The target was Protein E6: MDLPETIRDLCELLEASAESIEIPCYFCKKPLDPQDKHRFSVRDLRLTYKDGKPYGSCSRCTRQAARHERETALHTVPVTLHEIELLEGVGIDRIVLRCTNCLKPLAFTEKLAYAQGGFYAIALGNQKYRAVCRYCMRPDGQA

The starting nanobody, numbered sequentially like the target, was: EVQLVESGGGLVQAGGSLRLSCVASGIGASILQMAWYRQPPGNERDWVATITDKETTYADSVKGRFTVSRDNAKNTLYLQMNSLEPEDTATYYCWDNLNVIWGQGTLVTVSS

All structures and changes in binding described here were computed, not measured.

The first trial changed the binder's Asn97 to Arg in CDR3, where asparagine had grazed target Tyr114, Tyr120 and Val132. This variant was predicted to underperform the starting design. It could not be placed reliably on the target, perhaps because a long, charged side chain suited this largely hydrophobic patch poorly.

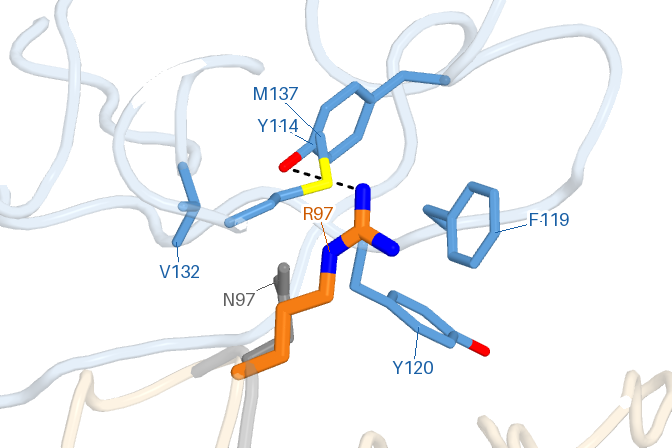
Asn97 to Arg is shown with the old side chain gray, the new one orange, and target residues including Tyr114, Tyr120 and Val132 blue. In every panel, a dashed line is a polar contact in that particular model; the discussion ignores those that don't recur across predictions.

The next trial combined Leu98 to Phe and Asn99 to Asp in CDR3. Leucine had rested against target Ile122, while asparagine had brushed target Arg70. The pair was predicted to reduce affinity sharply. No dependable binding mode emerged, and the effects of added bulk and added charge could not be separated.

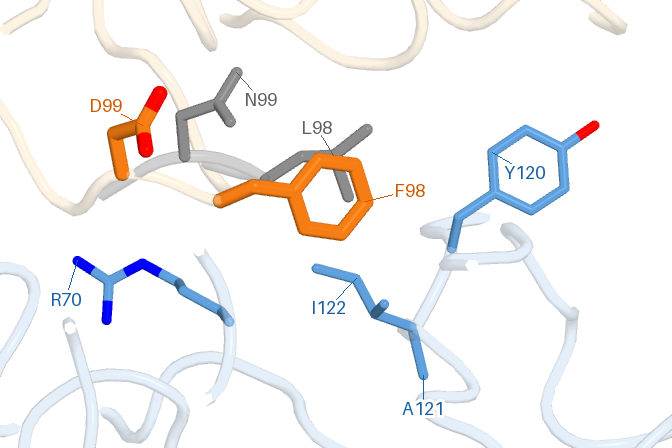
Leu98 to Phe and Asn99 to Asp appear with target Arg70 and Ile122.

Glu55 to His, at a CDR2 position without steady contact, was then paired with Leu98 to Val, beside target Ile122. Predicted binding surpassed that of the starting design, making this variant the current lead. His55 lightly touched target Tyr120, while Val98 kept the Ile122 contact and hydrogen-bonded through its backbone to target Arg70. The binder's Asn97 gained a hydrogen bond to the target's Tyr120 backbone, and framework Tyr37 and Trp47 met target Phe119 and Gly118, respectively. A smaller residue may have let CDR3 settle closer, though either mutation could have been responsible.

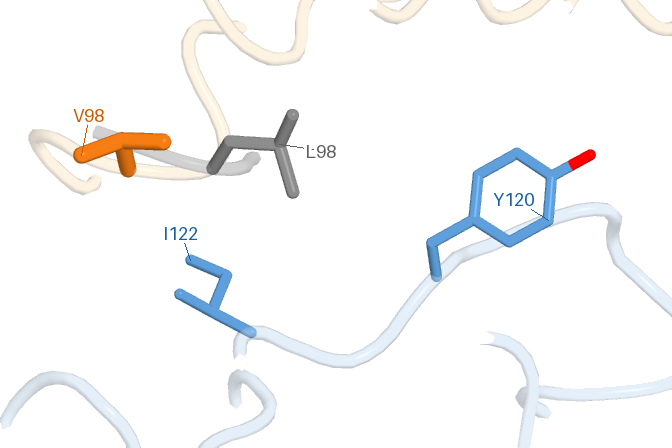
Leu98 to Val appears with target Tyr120 and Ile122.

On that background, Leu32 to Pro altered a CDR1 residue with no lasting target contact. The variant showed reduced binding in the model. Proline made no steady contact either, and the binder's Asn97 lost its hydrogen bond, suggesting that constraining one loop disturbed another.

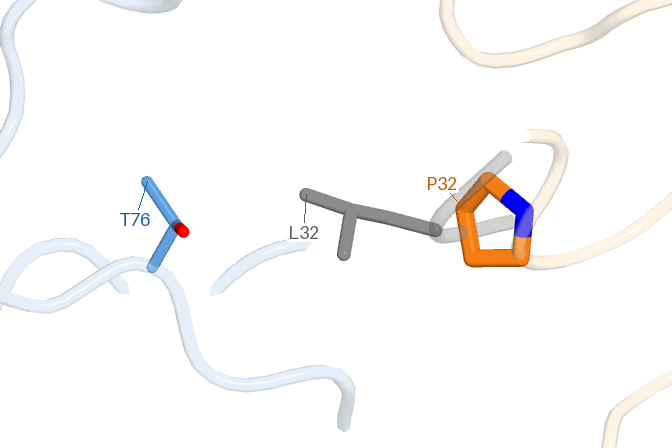
Leu32 to Pro appears with target Thr76.

Thr50 to Phe in CDR2 came with Asn99 to Asp, replacing residues that lay against target Tyr120 and skimmed target Arg70, respectively. This binder was predicted to fall far short of the current lead and had no reliable placement. Crowding by the ring was plausible, but so was a penalty from aspartate, which had appeared in an earlier unfavorable pair.

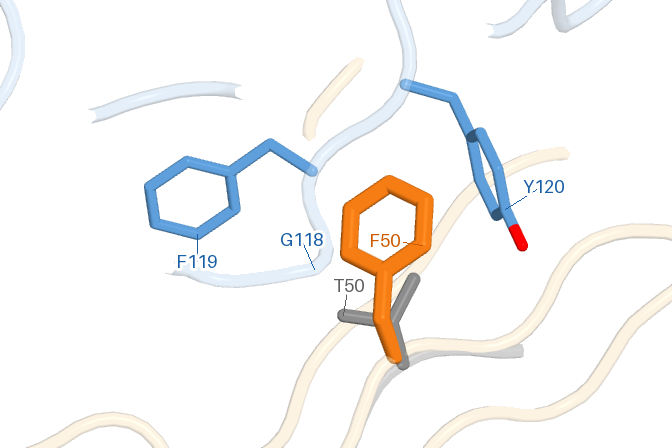
Thr50 to Phe, overlaid on the earlier design's pose, appears with target Gly118, Phe119 and Tyr120.

Another trial joined Thr52 to Asp with Val98 to Pro. The CDR2 threonine had packed against target Pro78 and Tyr120, and the valine had engaged target Arg70 and Ile122. Computed affinity dropped steeply, and the bound arrangement was uncertain. Charge against a nonpolar surface, a constrained CDR3 backbone, or both could have contributed.

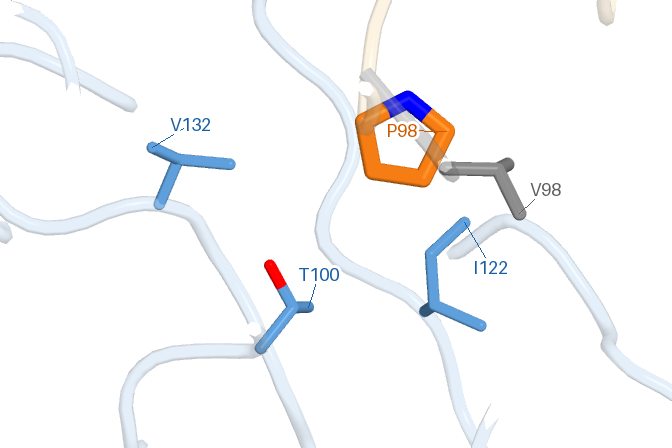
Val98 to Pro appears with target Thr100, Ile122 and Val132.

Ser30 to Asn in CDR1 accompanied Asp53 to Ile in CDR2. Serine had no steady partner, and aspartate had only grazed target Pro78. Modelled binding trailed the current lead by a wide margin. Neither new residue held a contact, but the binder shifted toward target Phe119 and lost the hydrogen bonds from its Asn97 and Val98. Peripheral residues apparently influenced how the whole binder sat.

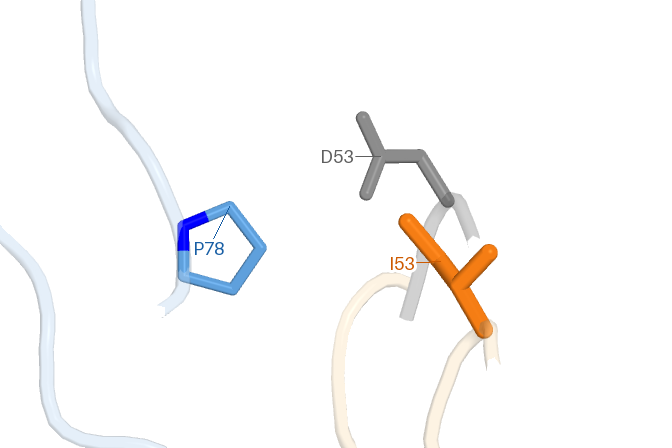
Asp53 to Ile appears with target Pro78.

Asn97 to Ile replaced the CDR3 residue that hydrogen-bonded to the target's Tyr120 backbone. The variant showed greatly reduced predicted binding, with no trustworthy placement. Together with the arginine result, this suggested a preference for a compact, polar side chain.

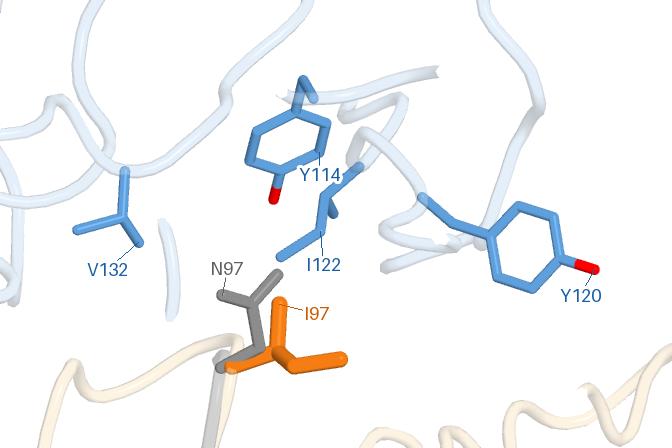
Asn97 to Ile, overlaid on the earlier design's pose, appears with target Tyr114, Tyr120, Ile122 and Val132.

Val100 to Thr changed a CDR3 residue nestled against the target's Thr100, Asn101 and Val132. This binder was predicted to underperform the current lead. Of those partners, threonine kept only Val132, and contacts elsewhere rearranged toward target Gly117 and Phe119. Because the two side chains have similar shapes, trading a methyl for a hydroxyl probably weakened nonpolar packing.

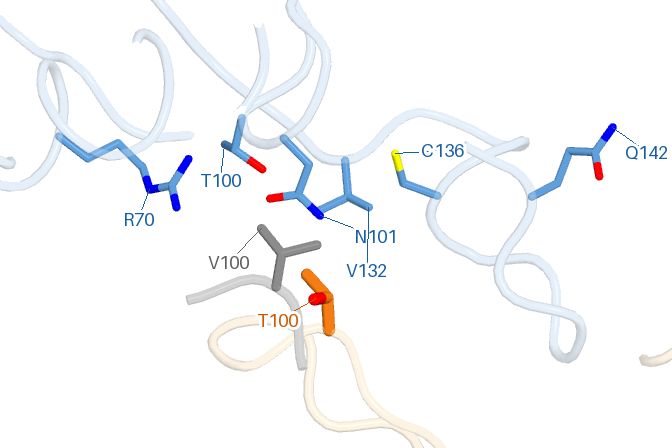
The binder's Val100 to Thr appears with target Thr100, Asn101 and Val132.

In CDR2, Thr50 to Ile was combined with Thr57 to Gln. The former threonine had leaned on target Tyr120, and the latter had brushed target Gly118 and Tyr120. The pair was predicted to reduce affinity. Ile50 met target Gly118 and Phe119, and the binder's Gln57 and His55 hydrogen-bonded to that glycine's backbone. Contacts lost by the binder's Tyr37, Trp47 and Asn97 may have outweighed these gains.

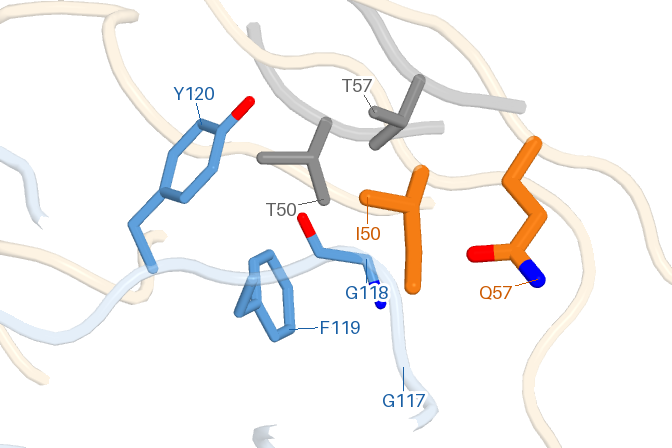
Thr50 to Ile and Thr57 to Gln appear with target Gly118, Phe119 and Tyr120.

Val98 to Pro was then tested alone, at the position contacting target Arg70 and Ile122. Computed binding lagged far behind the current lead, and no convincing complex formed. Proline was therefore sufficient for a large penalty, probably because its ring restricted the shape of CDR3.

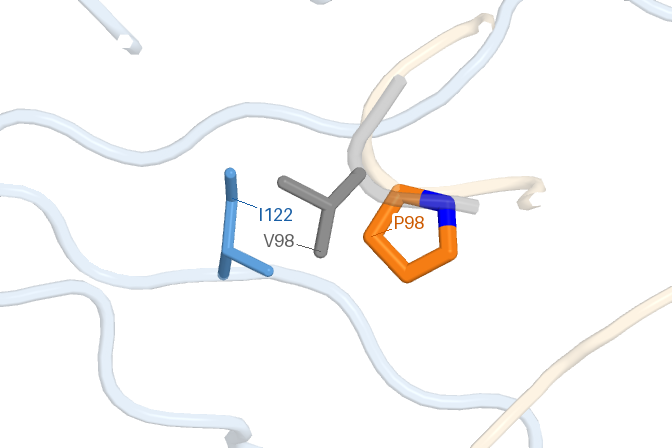
Val98 to Pro appears with target Ile122.

Thr50 to Val exchanged a hydroxyl for a methyl beside target Tyr120. The variant showed reduced binding in the prediction. Valine lay against target Gly118 and Phe119 instead, and the binder's Trp47 lost its contact with that glycine. The hydroxyl may have helped position this face of the binder, consistent with the phenylalanine and isoleucine pairs.

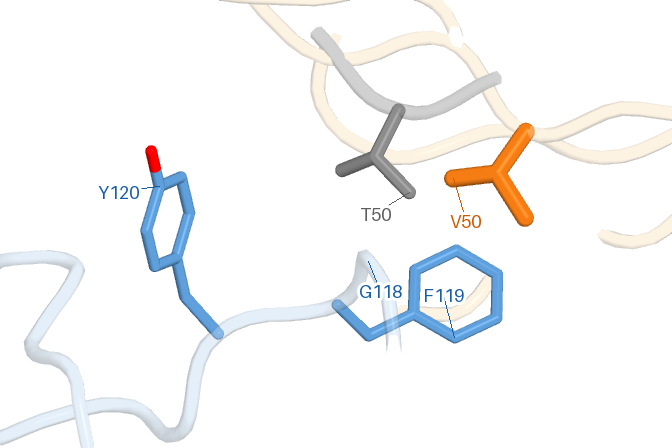
Thr50 to Val appears with target Gly118, Phe119 and Tyr120.

Val98 to Glu put a charge where valine had contacted target Ile122 and Arg70. This binder was predicted to roughly match the current lead and was not carried forward. Glutamate found no steady partner, and the binder's Tyr37, Trp47 and Asn97 lost contacts. Possibly in compensation, its Ala35 and Thr50 met target Phe119, with Thr50 also hydrogen-bonding to the target's Gly117 backbone. The Asn97 hydrogen bond thus seemed dispensable in some arrangements.

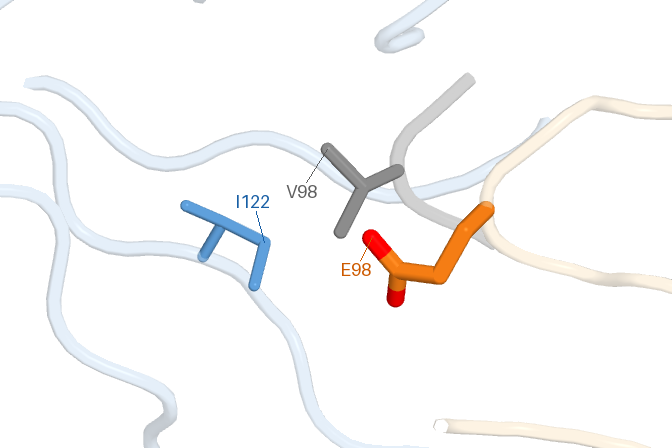
Val98 to Glu appears with target Ile122.

Trp95 to Asn and Val100 to Ser were made together in CDR3. Tryptophan had covered target Val132 and Met137, and valine had touched target Thr100, Asn101 and Val132. The mutations were predicted to reduce affinity greatly. No clear binding mode remained, plausibly because the smaller, polar residues could not bury the surface around target Val132.

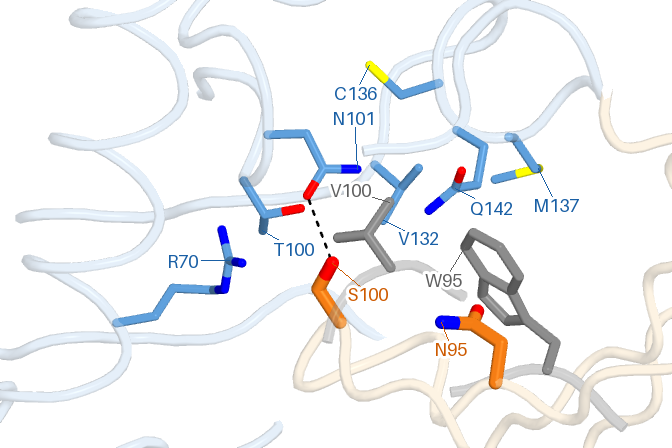
Trp95 to Asn and Val100 to Ser appear with target Thr100, Asn101, Val132 and Met137.

Leu32 to Lys revisited the CDR1 position that lacked a steady partner. Predicted binding surpassed that of the current lead, and the mutation was kept. Lysine only grazed target Thr76, while the binder's Tyr37 left target Phe119, so the contacts did not readily explain the gain. A flexible, charged residue may have suited this edge without constraining the loop as proline would.

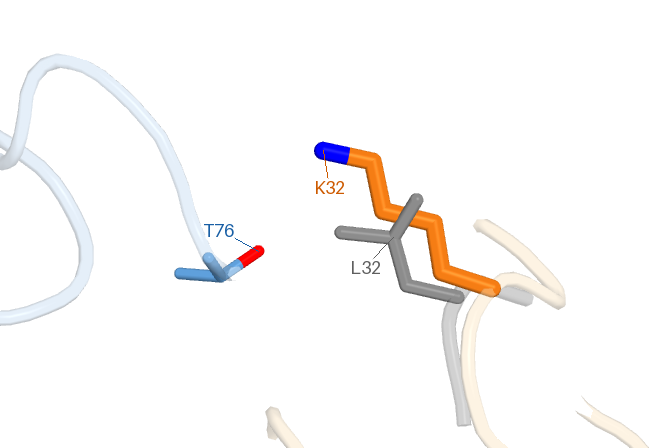
Leu32 to Lys appears with target Thr76.

Thr52 to Tyr and Thr57 to Ile followed in CDR2. Thr52 had rested on target Pro78 and Tyr120, while Thr57 had skimmed target Gly118 and Tyr120. The variant showed much weaker modelled binding than the current lead and could not be positioned with confidence. Tyrosine may have been too bulky, although its effect was not isolated.

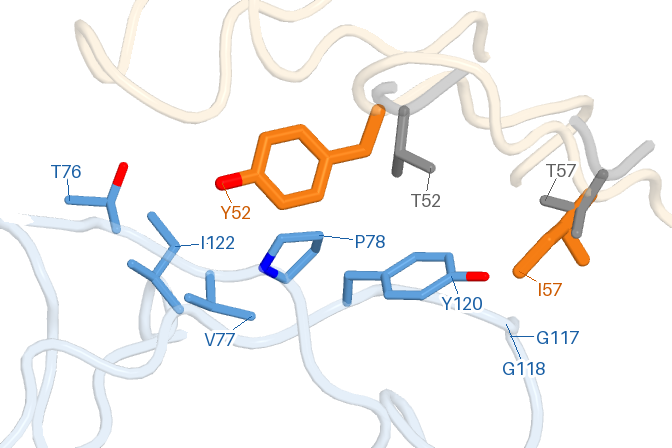
Thr52 to Tyr and Thr57 to Ile appear with target Pro78, Gly118 and Tyr120.

Thr52 to Phe, at the same Pro78 and Tyr120 patch of the target, was paired with Asn99 to Leu, where asparagine had brushed target Arg70. This binder was predicted to underperform the current lead substantially. Both new residues kept those partners, and framework Trp47 reached target Gly117, but the binder's Gln33, Asn97 and Val100 each lost contact with a target residue. Accommodating either replacement may have displaced neighboring loops.

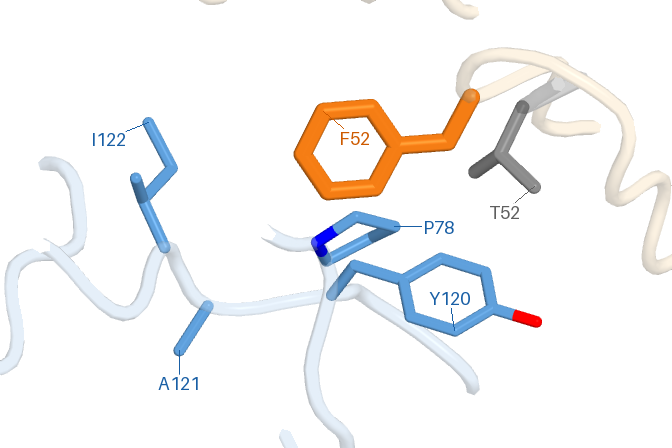
Thr52 to Phe appears with target Pro78, Tyr120, Ala121 and Ile122.

The best design overall carried Leu32 to Lys, Glu55 to His and Leu98 to Val. It had a confidently modelled interface and was predicted to bind far better than the starting nanobody.

Its sequence was: EVQLVESGGGLVQAGGSLRLSCVASGIGASIKQMAWYRQPPGNERDWVATITDKHTTYADSVKGRFTVSRDNAKNTLYLQMNSLEPEDTATYYCWDNVNVIWGQGTLVTVSS

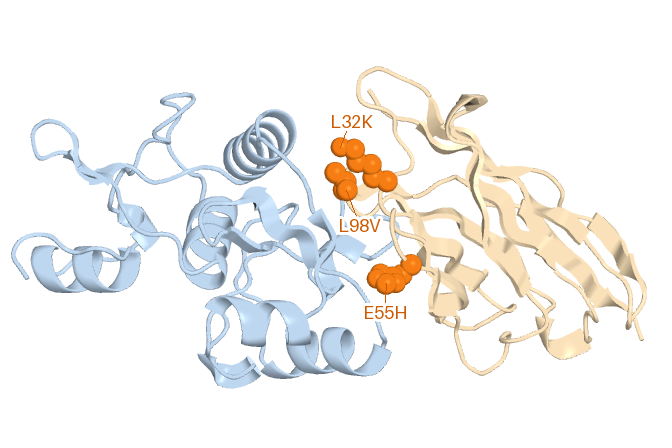
The final complex is shown with the target pale blue, the binder pale orange and the mutated side chains as orange spheres.

Against this target, the predictions favored hydrophobic residues at binder positions 95 and 100, with tryptophan and valine covering target Val132, and Trp95 joining framework Tyr37 and Trp102 on target Met137. Around target Tyr120 and Pro78, they favored compact, polar residues: Asn97 for a hydrogen bond to the target backbone, and Thr50 and probably Thr52 for close packing. Untested supporting contacts joined the binder's Gln33 to target Thr76 and Pro78, Trp47 to target Phe119, Arg45 to target Pro139, and Glu1 to target Arg67 through a salt bridge.

The predictions also preferred lysine at binder position 32 and the combination of His55 with Val98, although glutamate was tolerated at 98. They disfavored proline at 32 or 98, arginine or isoleucine at 97, added polarity at 100 and loss of the hydroxyl at 50. Aromatic residues at 50 or 52 and replacements at 99 also fared poorly, but were only tested alongside other mutations.